Student: How does a binder grip a surface where exposed hydrophobic side chains lie among charges, beside a strand offering backbone hydrogen bonds? The target is an Immunity protein 63 domain-containing protein from Clostridia, possibly one domain of it.

Target sequence: MKQYEYIHPIDEMERITRKDFCEKFDEILDRVSEENIGFVITDSESNDVVLCPAHWLTFPLDNDFGCIINSAVRYAIGRHTYMPSVACDFVRKYINILDERTVEVMIEDIDKELKLGIAQEELWVGLRNELIDRKKHMKKWEASQSE

Starting binder: SDFFKENPYGQIVEDPSLSEKKKQFKELLQDFKDHLNDPGLSSEDVEVLKSFISQVEKSLERIDKNFFDSGLTPKFVQRPNGIIPDALVFRLN

The two are predicted to dock like this:
Amino acid sequence: MKQYEYIHPIDEMERITRKDFCEKFDEILDRVSEENIGFVITDSESNDVVLCPAHWLTFPLDNDFGCIINSAVRYAIGRHTYMPSVACDFVRKYINILDERTVEVMIEDIDKELKLGIAQEELWVGLRNELIDRKKHMKKWEASQSE
Amino acid sequence: SDFFKENPYGQIVEDPSLSEKKKQFKELLQDFKDHLNDPGLSSEDVEVLKSFISQVEKSLERIDKNFFDSGLTPKFVQRPNGIIPDALVFRLN
């Protein structure tokens, strides 16, 4: 099984008993998310379970989605076919569920190619502007949540 | 699952965010497939779309069958007043 860098090996996890977990339930769950660590929860009946951050599952899936769409964009930039139009439509359809990192990478990739000169430049300028607006919306939303 | 059904401090929940991610991947898959016969695409464009279709299918397989390609079926732990799951749990074989 391949693991992402932020996912820690099971043999390095702190071991706690089921009793300790139940007694310190909130504390242990807070540590899991805040410290990005896992625990092995043990029981006298050899029913060990792993408790770990939920994002160890969800971040790889979110990453896959963004990477596939970004790959379509990277392939399409500079093409003379309809592929640029197709890729831009995919980005627009899913723009509200792309994470901030994906949006930032797409803007960077488009800017780099625009400086070099590309086919269908107006199309890519349009998409870049939409991505910039989306990024501004994410920043505004984040600021309102932290205040 | 059975481990936490007997735990009075938390509950195992269905993962509605995982169902939504599955829907999103299925929509993307269909979008790529809809363009395979588009006369405005080159043969190279079509082969690249087929590659993206394969990548989406791999992600859907991960959602449906395996967590970390391990064959384990994780469950989520959510505290009573939580909006999102705090952690996931799975049996160590």

Tutor: It has to cover the nonpolar patches without stranding polar groups. All structures and outcomes here are computed, and none is confirmed by experiment.

Student: What does the first step, E6->L/D38->Q/L41->I/F68->Y, do to the binder?

Tutor: It is predicted to be tolerated, with no gain, so the starting design stays. Binder position 6 loses its salt bridge to target R18, and 68 leaves target I7 and W56. New links from the binder's R62 and N66 to target E5 may compensate.

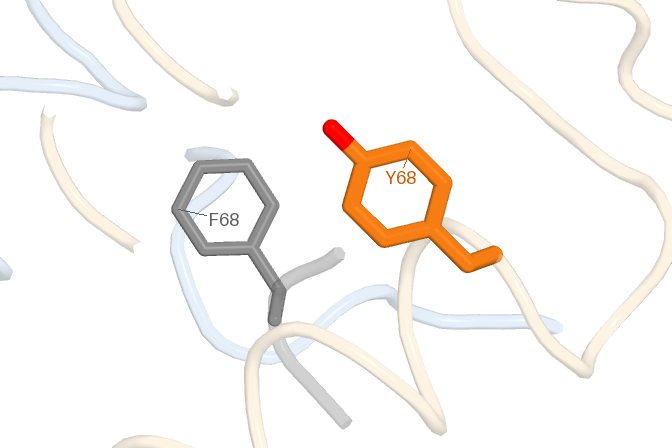
F68->Y, with the old side chain gray and the new orange; target residues, blue in close-ups, are too distant to draw here. Dashes in these pictures mark polar contacts in a single prediction; some don't hold up in repeat predictions, and the text doesn't count them.

Student: And F3->K/V48->W?

Tutor: Predicted affinity decreases. Binder F3 rests against target I41 and V49, whereas lysine finds no lasting partner. Position 48 meets target Y75 either way, so the lost phenyl ring is the likelier cause.

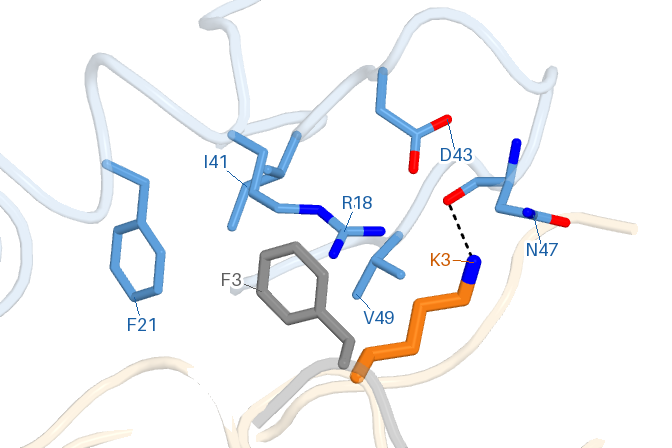
F3->K with target R18, F21, I41 and V49.

Student: What about F25->D/D31->I?

Tutor: That is predicted to be severely damaging. No reliable bound arrangement emerges, so only the old contacts offer clues. Binder F25 covers target L61, D64 and F65, a poor setting for a carboxylate. Isoleucine cannot reproduce binder D31's salt bridge to target K93 or hydrogen bond to Y94.

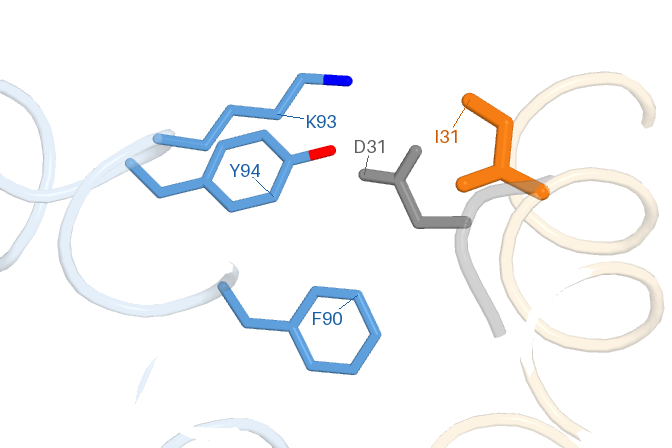
D31->I, overlaid on the earlier pose, with target F90, K93 and Y94.

Student: How does D45->L/I63->R fare?

Tutor: Predicted affinity decreases sharply. Leucine gives up binder D45's hydrogen bonds to target Y75 and T81, arginine only grazes target L61 where isoleucine packed, and the binder shifts. Either change could be responsible.

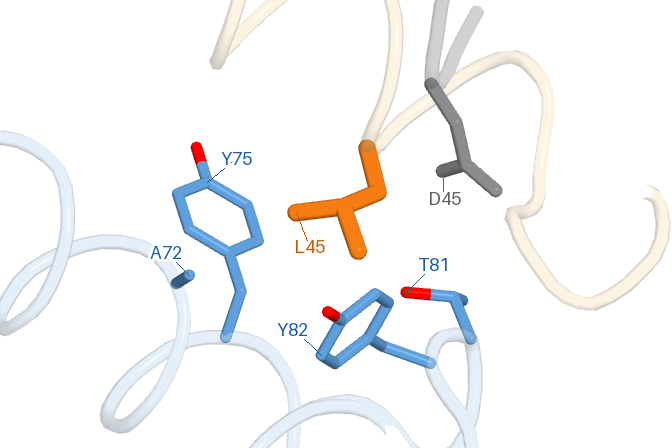
D45->L with target A72, Y75, T81 and Y82.

Student: And Y9->D/L18->V/D45->Q/L92->I?

Tutor: It is less likely to bind, by the model. Binder position 9 stops covering target C22 and F25, and 45 again loses its hydrogen bonds. Binder I92 keeps the backbone bond to target D48 but misses I10.

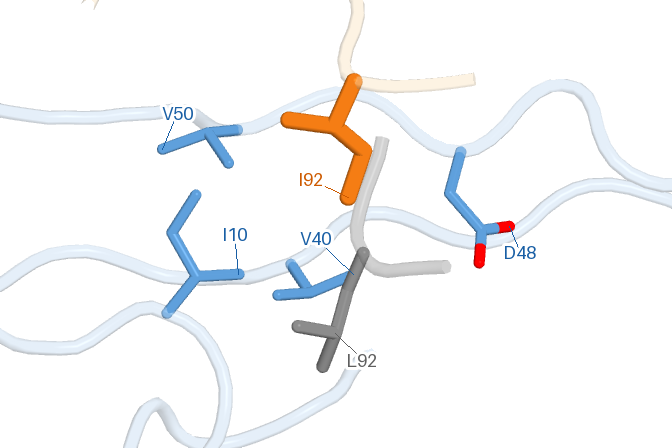
L92->I with target I10, V40, D48 and V50.

Student: What comes of F3->Q/N7->F/F67->R/F68->Y?

Tutor: Predicted affinity is about unchanged, and nothing is kept. Binder position 67 releases target W56 and L57, but the new Y68 reaches L57 and the new F7 meets target F21. The fresh aromatic packing may offset the losses.

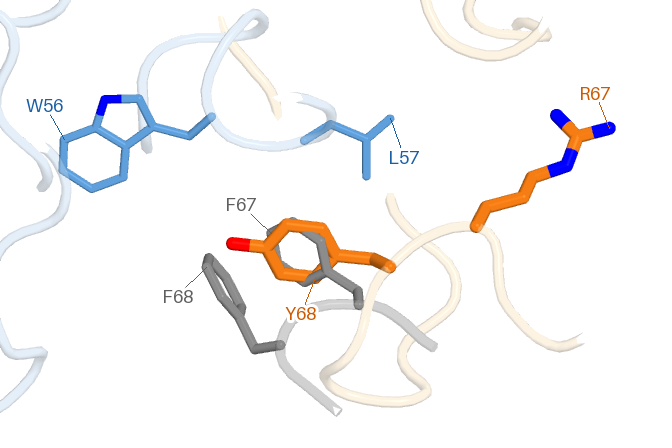
F67->R/F68->Y with target W56 and L57.

Student: And F25->N/E44->L/F68->W/L92->I?

Tutor: This step is computed to be strongly unfavorable. Binder N25 merely brushes target F65, position 44 loses its salt bridge to target R79, and 68 disengages. Both polar replacements of binder F25 accompany large setbacks, suggesting a hydrophobic anchor, though neither comes alone.

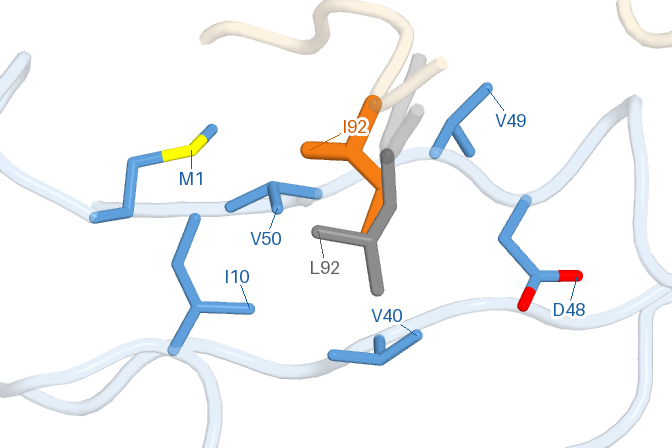
L92->I with target I10, D48, V49 and V50.

Student: What about L18->I/S59->V/Q78->I/L88->V?

Tutor: Predicted affinity increases, making this the best design so far, and all four changes carry forward. Binder I18 now lies against target L57, and V59 trades a hydrogen bond with target D64 for packing. Binder V88 retains the backbone bond to target C52, while I78 has no stable partner. Added nonpolar contact may help, but no change is isolated.

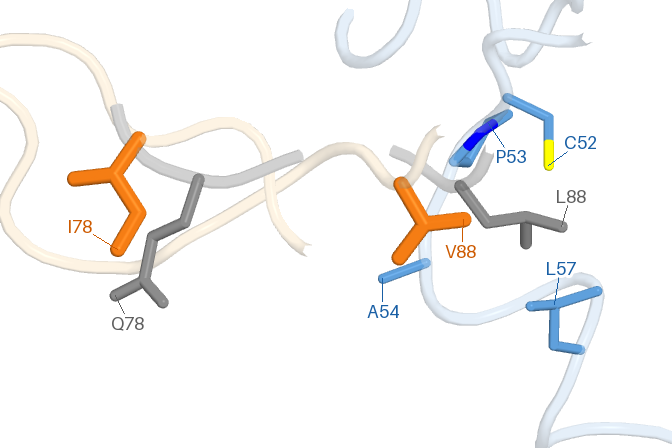
Q78->I/L88->V with target C52, P53, A54 and L57.

Student: On that design, what does V56->T/F76->V do?

Tutor: It is computed to be favorable, and becomes the best design so far, with both changes kept. Their own contacts don't explain why: binder position 56 loosens from target I68, and 76 loses a faint touch with target A54. The benefit may be indirect, since binder P80 now meets target F25 and binder D86 hydrogen-bonds to the backbone of target A54.

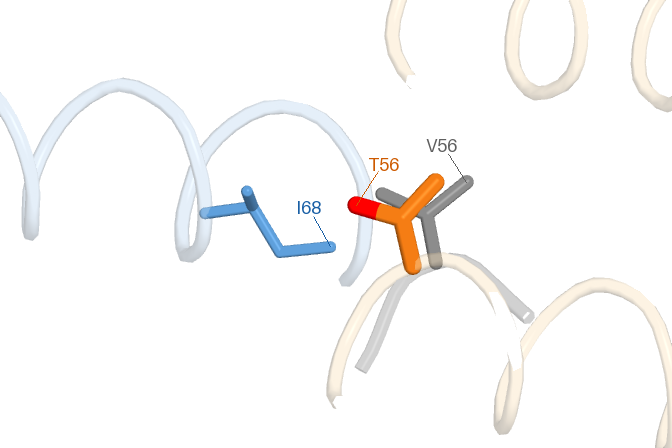
V56->T with target I68.

Student: Then N7->Q/E44->R/F67->Q/R91->A?

Tutor: Predicted affinity decreases against that new design. Arginine at binder 44 puts a positive charge beside target R79, replacing a salt bridge with probable repulsion. Binder position 67 also leaves target Y6 and L57, and 91 loses its hydrogen bond to target N47.

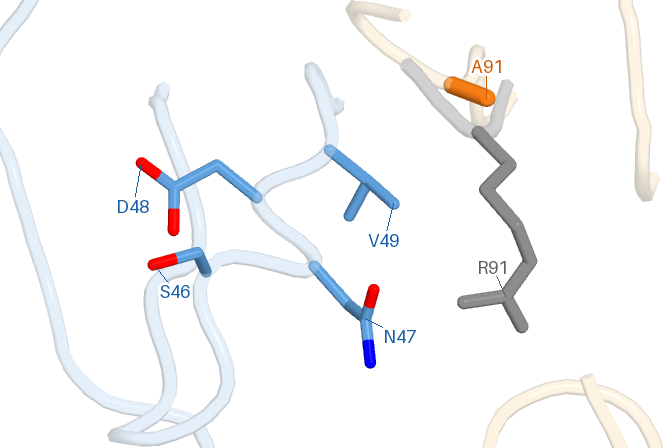
R91->A with target S46, N47, D48 and V49.

Student: How about L28->V/I78->N/R79->E/F90->H?

Tutor: It is far less likely to bind, by the model. Binder R79 pairs with target D26 and D30, which glutamate cannot do. Binder H90 loses the phenylalanine's packing with target Y4, I7 and V50, along with the backbone bond to V50. The shorter V28 no longer reaches target I69.

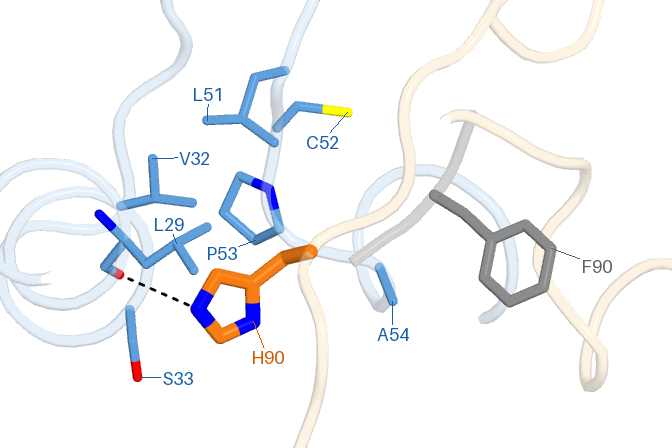
F90->H with target L29, V32, L51 and C52.

Student: And D38->K/A87->V?

Tutor: The pair is computed to be neutral and is not kept. Binder V87 settles against target L29, V32 and L51, but position 38 leaves target Y82, and binder R79 loses its bridge to target D26. These effects may cancel.

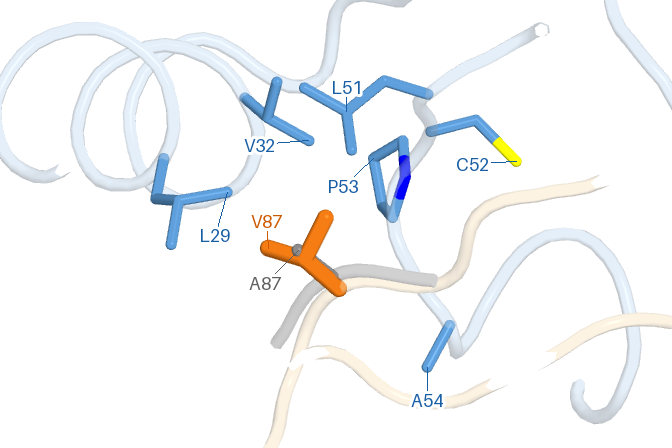
A87->V with target L29, V32 and L51.

Student: What follows from R62->Q/I63->P/P85->N/L92->I?

Tutor: Predicted affinity decreases steeply, and the binder cannot be placed with confidence. Previously its R62 paired with target D64 and its I63 covered target L61. Glutamine removes the charge, and proline may break the helix, but that is inference.

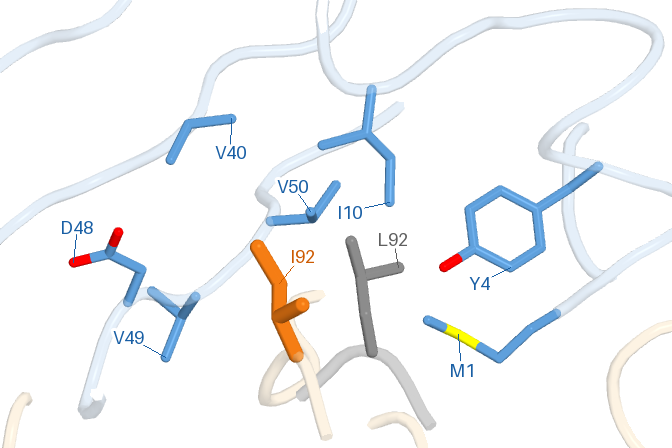
L92->I with target Y4, I10, D48 and V50.

Student: And E27->T/D45->H/A87->D/V88->M?

Tutor: This is predicted to be highly damaging, with no trustworthy complex to inspect. The changes remove the binder carboxylates that engaged target K93, from position 27, and target Y75 and T81, from 45. Aspartate at 87 would also bring charge near nonpolar target L29, V32 and L51.

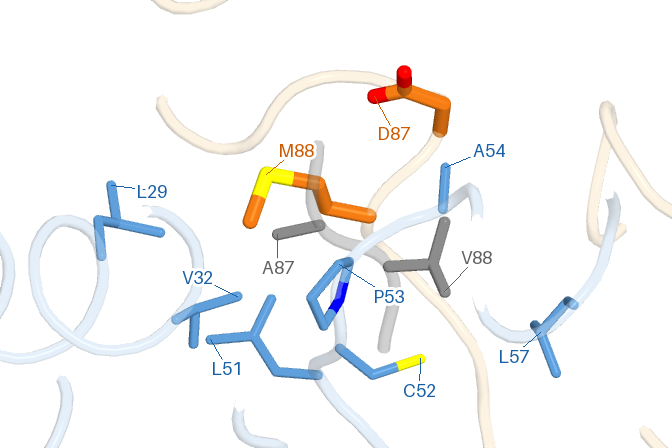
A87->D/V88->M with target L29, V32, L51, C52 and A54.

Student: What does L41->E/E44->P do?

Tutor: It is computed to be unfavorable. Binder position 41 lets go of target Y82 and M83, and 44 of target Y75 and R79. Neighboring binder G40 loses its backbone bond to Y82, so the loop appears to come loose.

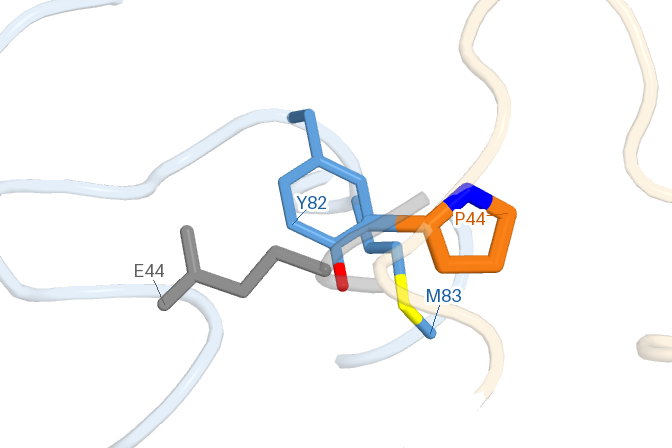
E44->P with target Y82 and M83.

Student: And I18->Q/N93->Y?

Tutor: Predicted affinity decreases. Binder position 18 exchanges packing against target L57 for a hydrogen bond to its backbone, and 93 loses fleeting contact with target Y4 and N47. A new hydrogen bond need not repay lost packing, perhaps because glutamine bonds just as well to water.

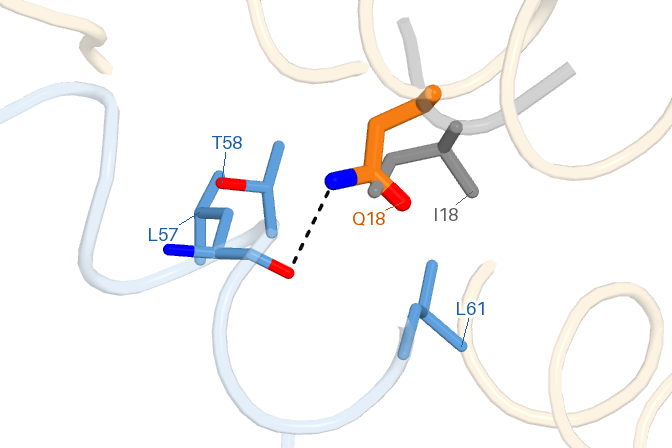
I18->Q with target L57, T58 and L61.

Student: What about Q55->M/F67->M?

Tutor: It is less likely to bind, by the model. Binder position 55 still meets target I68, but M67 does not hold target Y6 and L57 as phenylalanine did. The ring plausibly matters in this design, although its loss from the starting design is tolerated alongside other changes.

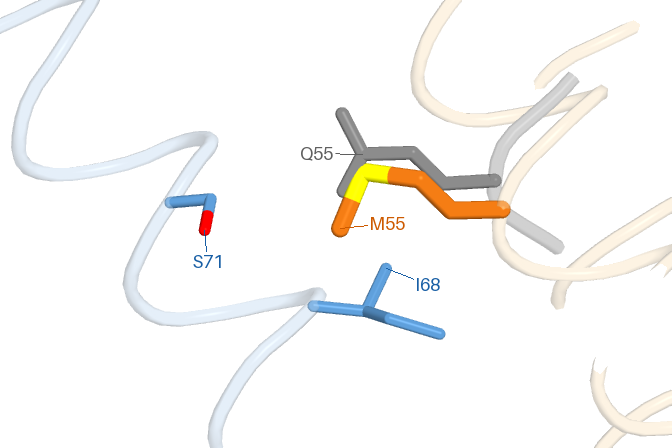
Q55->M with target I68 and S71.

Student: Which design comes out best overall?

Tutor: The one carrying L18->I/V56->T/S59->V/F76->V/Q78->I/L88->V. Its predicted affinity exceeds that of the start, and its interface is modelled with confidence.

Final binder: SDFFKENPYGQIVEDPSISEKKKQFKELLQDFKDHLNDPGLSSEDVEVLKSFISQTEKVLERIDKNFFDSGLTPKVVIRPNGIIPDAVVFRLN

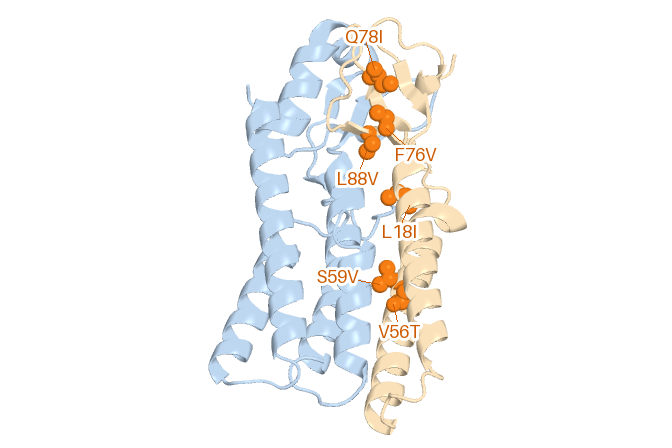
The final complex, with the target pale blue, the binder pale orange and changed side chains as orange spheres.

Student: So what does this target want from a binder?

Tutor: The predictions favor hydrophobic coverage bordered by matched polar groups, though grouped changes leave individual roles uncertain. On the binder's helices, that means nonpolar I18, F25, L28 and I63 against target L57, L61, F65 and I69, probably with a ring at binder 67. In its loops, F3, Y9 and L41 cover outlying nonpolar patches. Its strand pairs with the target's through V88, F90 and L92, with hydrophobic side chains alongside.

They also favor acids at binder 31 and 44, facing target K93 and R79, aspartate at binder 45 for target Y75 and T81, and arginine at binder 79 for target D26 and D30. They disfavor reversing those charges, making anchors such as binder F25 polar, and putting proline in the contacting helix.